A phenylalanine sits on a loop between two nearby prolines, beside strands bearing a tyrosine and a pair of isoleucines. This site belongs to a DUF995 domain-containing protein from Paracoccaceae, and the binder designed against it is a nanobody.

Target sequence, possibly a single domain of the protein: MKRRYLTMILVLPGHALAEKQLSPGEFEELVSGKTLYFEQNGSPYGAERYRYGRQSTWQYTDGSCVEGQWYAIEDTICFIYENSPFSPQCWIFTNRDGDYFARTVGTQEGAASELIVSREDNEPLDCPGPDLGV

Starting nanobody: QVQLQESGGGVVGPGGSLRLACAFSGRTSRILVVAWFRQTPGEERDFVAAITMAFGITSYGDFVEGRFTITRDNAKNTVNLQMNFLKPEDTADYYCAASVVSSSGPEYDYWGQGTQVTVSS

Backbone model:
């Protein structure tokens, strides 16, 4: 009676799919030399090109780009972008069943704001002309 | 939790110099940005300077006019404000503030109690 229900509770599939947060080394291995494309709620959110020396370029959905750098604080990954250097953005990168996700510190797994890496490649971003020209 | 403590305030003549320090304690590795603000009685706080802890990028309020320099010492868990060519209008309480990784907004999360700077002729 109670023992059978306790066993079922302990093996509920939803809890077995808990996220695994990437270490900074695992993150660096995931992103080095790649471009990652992010979606939020099934819609394109942006793309990030990762380069040598923890340099990065973020491309917004309108095609415009901004240069950035990333670094780790504990297991979180923080980004500083040239257009807002005094507002660093810190993210938790996770693996769920071989898919990679990103969420801001303080948000929950599966929240509406969570991003998924929908694809990755080794291509540079097609950014418009001169940096910060407008 | 992060705690901030200012030091180095005091009384100086016009044209003099002071060096303020902001010392951090607690979970200091989570600090992203440190800034200095100043306030005179009955007025709102004025932005003085900020520094990013990871890369040392700095910004200054317009009234600074190259007279102050913000620096960091990550090994000592401090940020310093070197204040040169002080004027009577620099008389104020000076506060340091910090933003941290878990910030849910654009504002600074932690503030010190302040240190008084008085520039008297």

Nothing here is measured in a lab: the structures are predicted, and each effect is judged by computation. Residues are numbered sequentially along each chain, without an antibody numbering scheme. Each mutant is made from the best design so far, the incumbent, and compared with it.

Q: The nanobody's L32, in CDR1, rests on target P88 and C90, while its F55, in CDR2, lies against target Q69, Y71 and I80. What do L32->I and F55->V do together?

A: Predicted affinity is far lower, so the starting design remains the incumbent. I32 keeps only P88, and V55 only I80. Both side chains branch close to the backbone and probably cover less of this nonpolar surface, though the loss cannot be divided between them.

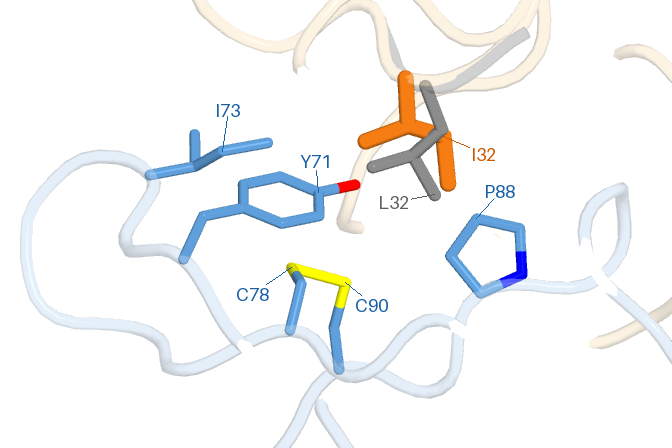
L32->I is shown with the old side chain in gray, the new one in orange, and target Y71, I73, C78, P88 and C90 in blue. The close-ups each come from a single predicted structure, whose polar contacts are dashed; the text counts only contacts that most of the models share.

Q: In CDR3, V101 meets target I73, C90 and V105. How does V101->P fare?

A: It scores below the incumbent and is dropped. Proline keeps C90 and V105 but loses I73. The binder's R30 and L32 now reach I73, and R30 gives up its salt bridge to target E74, suggesting that the swap also disturbs CDR1.

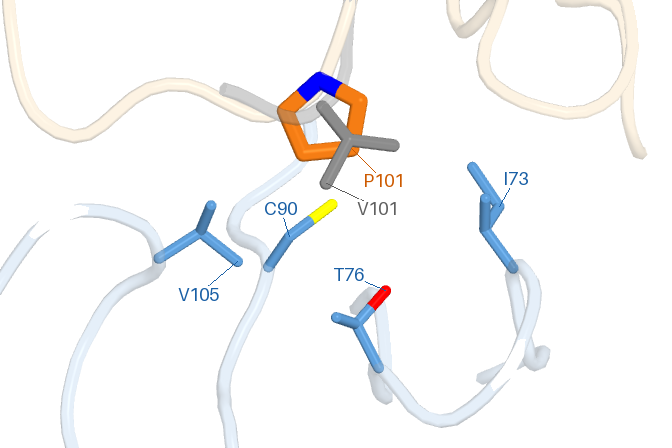
V101->P appears with target I73, T76, C90 and V105.

Q: S29 in CDR1 only grazes target I73 and E74, and A54 in CDR2 sits on target Y71. What follows from S29->G with A54->V?

A: The mutant is predicted to bind worse, and neither swap is kept. G29 just brushes I73, and V54 still sits on Y71. A looser loop or a crowded valine could be responsible, but the contacts offer no clear explanation.

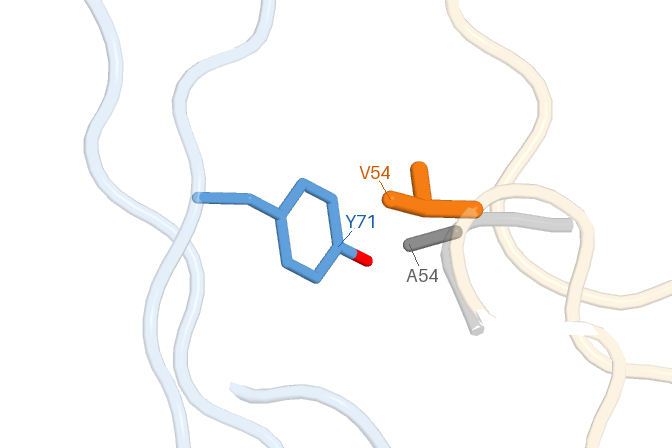
A54->V is drawn beside target Y71.

Q: I57 in CDR2 leans on P85 and F86 of the target loop. What does I57->T do?

A: Predicted affinity is about the same, and the incumbent stays. Threonine keeps F86 and lets go of P85, which suggests that the P85 contact contributes little.

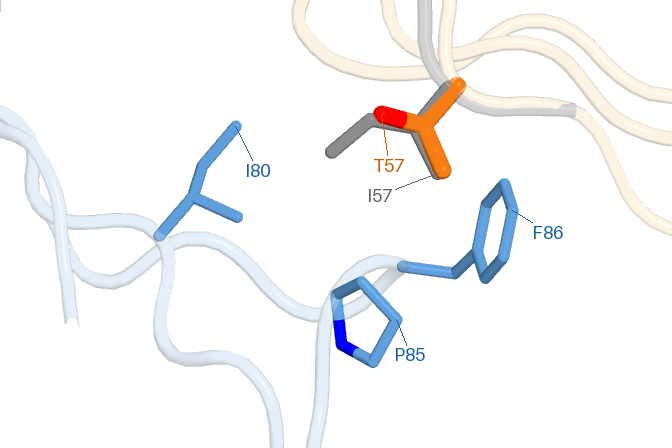
I57->T is shown near target I80, P85 and F86.

Q: S102 in CDR3 makes only glancing contact with target V105. What happens with S102->Y?

A: This mutant scores far below the incumbent and is discarded. The nanobody can no longer be placed on the target with confidence, so its contacts are unknown. There may be no room for an aromatic ring where the small serine sits.

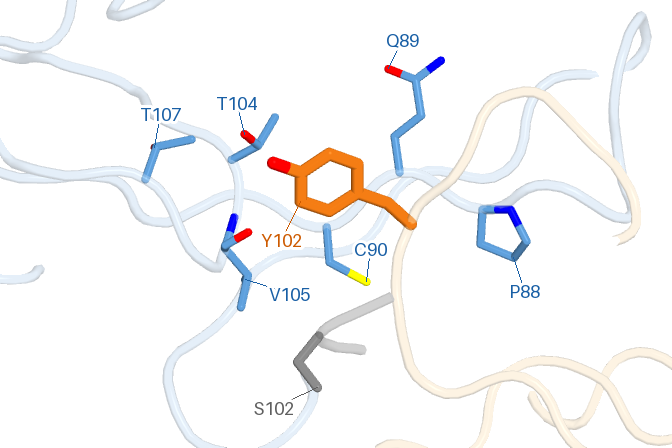
S102->Y is laid onto the incumbent's pose, with target P88, Q89, C90, T104, V105 and T107.

Q: T58 in CDR2 lies at the fringe of target F86. How does T58->P compare?

A: Predicted affinity is lower, so threonine stays. P58 still skims F86, but the neighboring binder residue I57 loses target P85. Proline restricts the backbone and removes an amide hydrogen, so it may distort this stretch of CDR2.

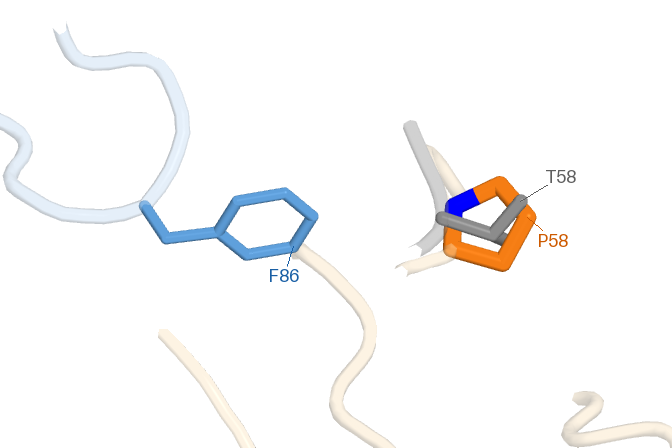
T58->P appears next to target F86.

Q: R30 in CDR1 forms a salt bridge with target E74, and T52 in CDR2 touches target F86. What comes of R30->H with T52->E?

A: The pair is predicted to bind better and becomes the incumbent. H30 lies against target I73 and E74 and hydrogen-bonds to E74, while E52 reaches target I80 as well as F86. The histidine ring and the longer carbon stem of glutamate may each add useful packing, but neither swap is tested alone.

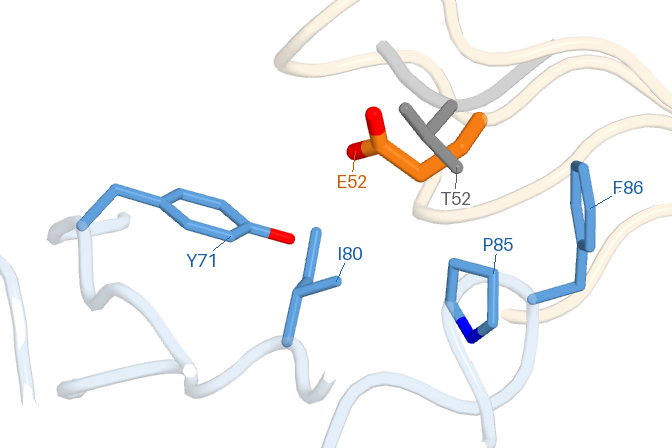
T52->E is shown among target Y71, I80, P85 and F86.

Q: Binder L32 covers target P88 and C90, and binder T58 hardly meets target F86. What is the effect of L32->N with T58->A?

A: Predicted affinity is far lower, and both swaps are left behind. No reliable binding pose emerges. A polar amide on a nonpolar patch is a plausible cause, although the alanine may contribute.

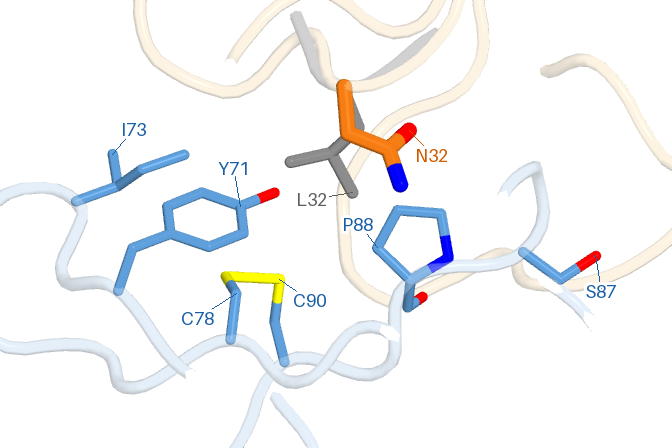
L32->N is overlaid on the incumbent's pose, with target Y71, I73, C78, S87, P88 and C90.

Q: The binder's E52 spans target I80 and F86. What does E52->D change?

A: The mutant scores below the incumbent, which keeps its glutamate. D52 holds I80 but loses F86, and binder I57 slips off target P85. Aspartate has the same charge and one less methylene, so reach seems to matter here.

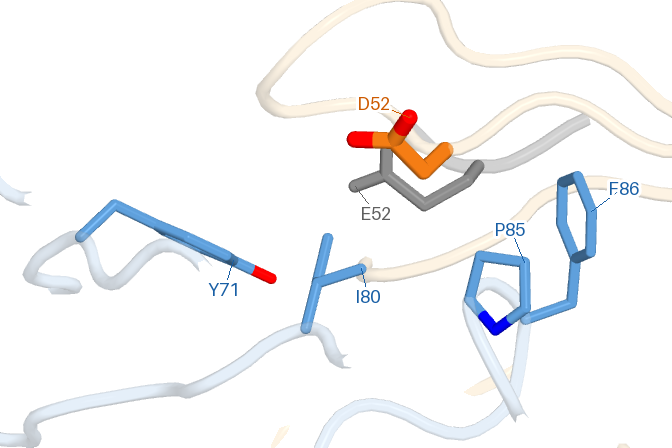
E52->D is drawn with target Y71, I80, P85 and F86.

Q: Binder T58 has only marginal contact with target F86. How does T58->I do?

A: It scores about level with the incumbent and is not adopted. Isoleucine is just as peripheral to F86, and the threonine hydroxyl appears dispensable.

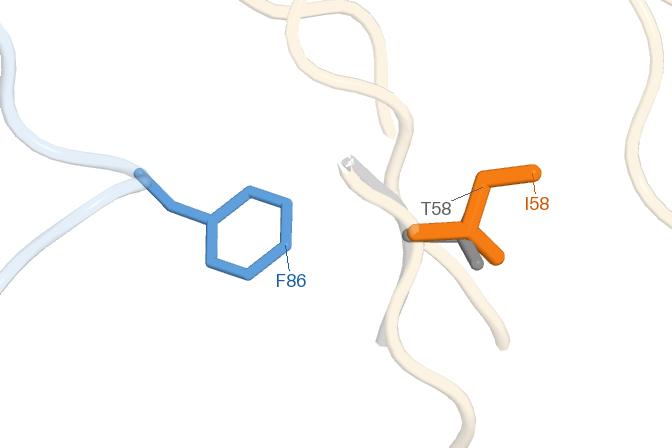
T58->I is shown beside target F86.

Q: V33 in CDR1 nestles against target F86 and P88. What happens with V33->G?

A: The mutant is predicted to bind far worse, so valine stays. Its position on the target becomes uncertain. Removing the side chain probably leaves a gap against the target loop, and glycine may also loosen the binder's backbone.

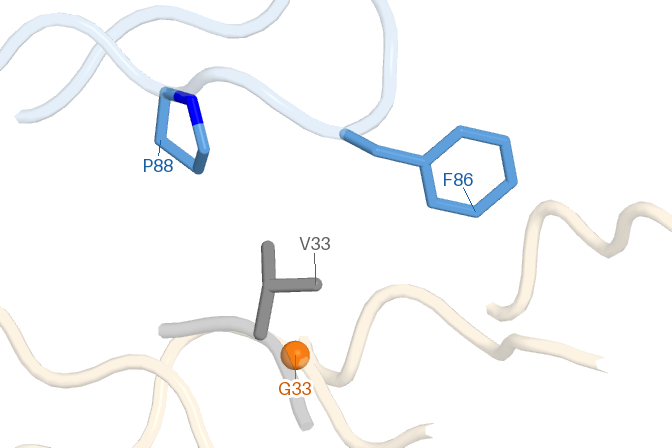
V33->G appears with target F86 and P88.

Q: S59 in CDR2 sits against target F86. What happens with S59->G?

A: Predicted affinity is higher, and G59 joins H30 and E52 in the new incumbent. Glycine only grazes F86, so added contact does not explain the gain. It may give the ring more room or let the backbone relax.

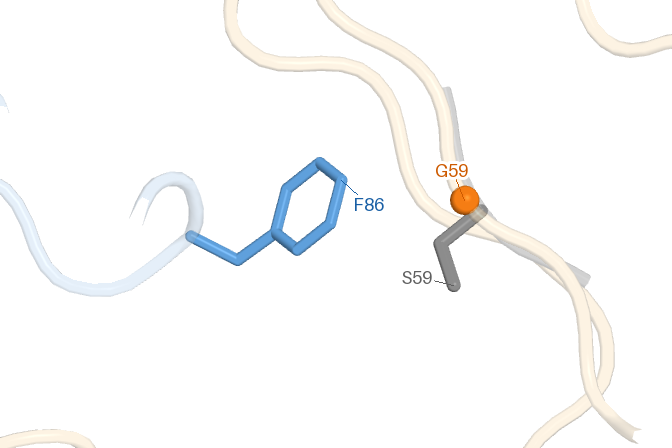
S59->G appears with target F86.

Q: A50 in CDR2 touches target F86, and V101 in CDR3 now contacts target I73, T76, C90 and V105. Where do A50->L and V101->Y lead?

A: The mutant scores far below the incumbent and is set aside. It has no dependable pose from which to read contacts. Both swaps add bulk where the fit may already be close, and either could push the proteins apart.

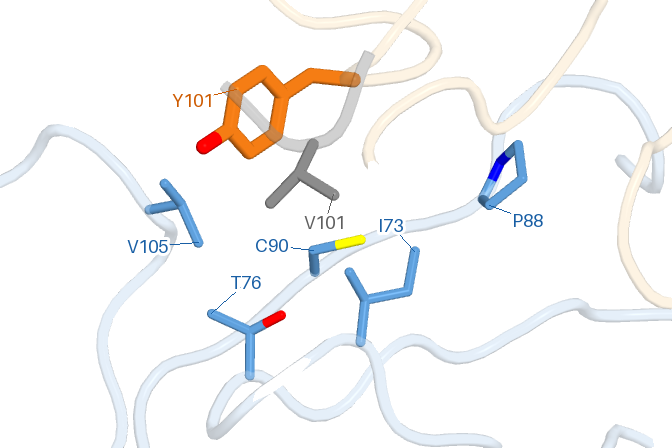
V101->Y is placed on the incumbent's pose, with target I73, T76, P88, C90 and V105.

Q: The ring of binder F55 lies across target Q69, Y71 and I80. What does F55->P bring?

A: Predicted affinity is far lower, and phenylalanine is retained. P55 reaches only I80, and other contacts shift. Binder L32 gains target Y71, binder E52 meets target P85 and hydrogen-bonds to the backbone of F86, and binder I57 loses both P85 and F86. The new contacts apparently cannot make up for the missing ring and the constraint of proline.

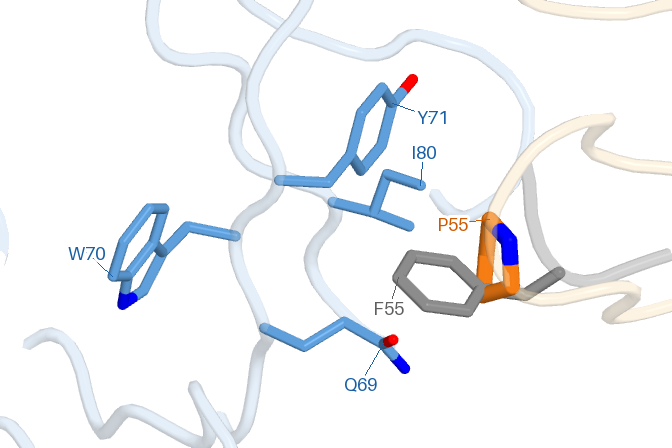
F55->P is shown against target Q69, W70, Y71 and I80.

Q: With G59 in place, binder V33 still contacts target F86 and P88. How does V33->G fare in this background?

A: Again it is predicted to bind far worse and is dropped. G33 makes no consistent contact with the target. The same result in two backgrounds supports the idea that valine anchors the binder to this loop.

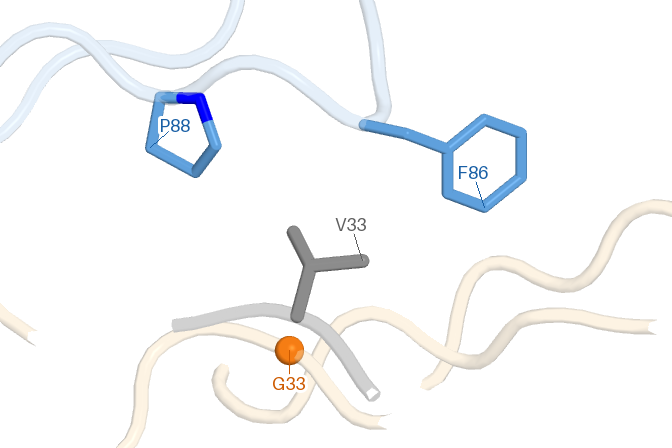
V33->G is drawn near target F86 and P88.

Q: Binder E52 rests on target I80 and F86, and binder F55 on target Q69, Y71 and I80. What do E52->M and F55->G do together?

A: They score far below the incumbent, and neither is kept. M52 holds I80 and F86 and adds target P88, but G55 has no lasting contact, and binder I57 loses target P85. Given the other mutants at 55, loss of the ring is the likelier cause, and methionine's own effect remains unknown.

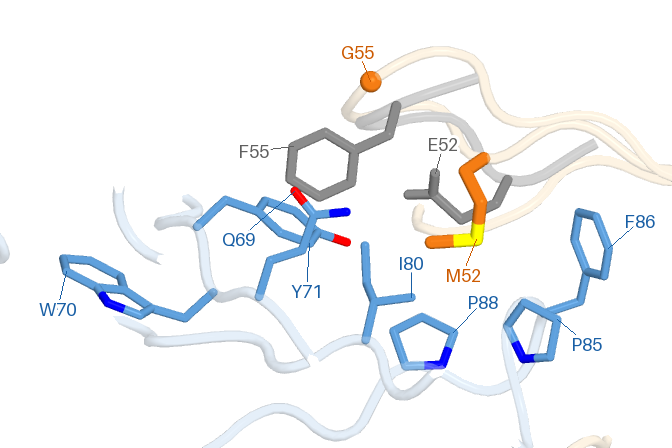
E52->M and F55->G are shown with target Q69, W70, Y71, I80, P85, F86 and P88.

Q: Binder T58 still just skims target F86. What does T58->F do?

A: Predicted affinity is essentially unchanged, and the incumbent stands. Even this large ring scarcely reaches F86, suggesting that the side chain points away from the interface.

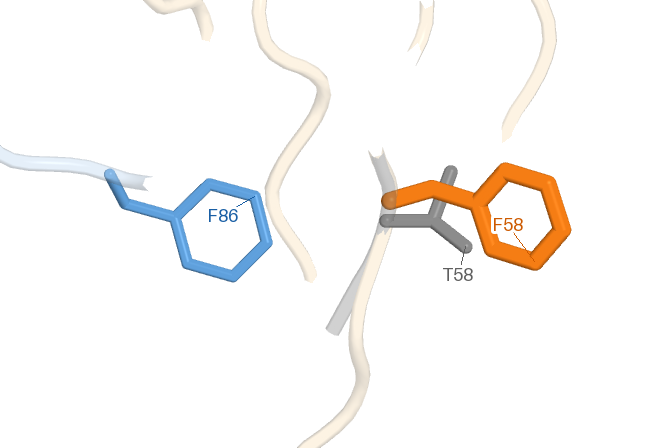
T58->F is drawn next to target F86.

The best design overall carries R30->H, T52->E and S59->G. It is predicted to bind far better than the starting nanobody, and its interface is modelled with confidence.

Final sequence: QVQLQESGGGVVGPGGSLRLACAFSGRTSHILVVAWFRQTPGEERDFVAAIEMAFGITGYGDFVEGRFTITRDNAKNTVNLQMNFLKPEDTADYYCAASVVSSSGPEYDYWGQGTQVTVSS

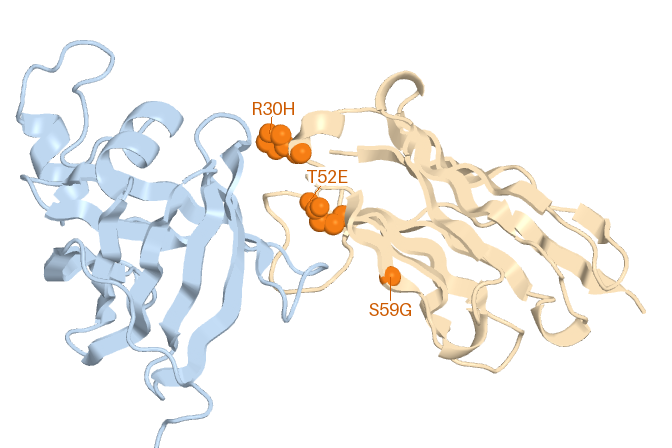
The whole final complex shows the target in pale blue, the binder in pale orange, and the side chains that differ from the start as orange spheres.

The predictions favor a binder that fits closely around target F86 and covers the nonpolar surface beside it. Binder V33 against F86 and P88 is the best-supported anchor. A50, E52 and I57 complete the surround, with glutamate preferred to the shorter aspartate at 52, threonine tolerated at 57, and glycine preferred to serine at nearby 59.

Elsewhere, they favor an aromatic ring at binder 55 over target Q69, Y71 and I80, and a compact valine at binder 101 among target I73, T76, C90 and V105. Leucine seems to suit binder 32, against target P88 and C90, though that evidence comes only from paired swaps. At the polar edge, target E74 takes a hydrogen bond from binder H30 and, in the final model, a salt bridge from binder R27.

The predictions argue against stripping the binder's side chains at 33 or 55, placing proline at 55, 58 or 101, or putting tyrosine at 102. Enlarging 50 and 101 together is also disfavored, while larger nonpolar side chains at 58 are tolerated but bring no predicted gain.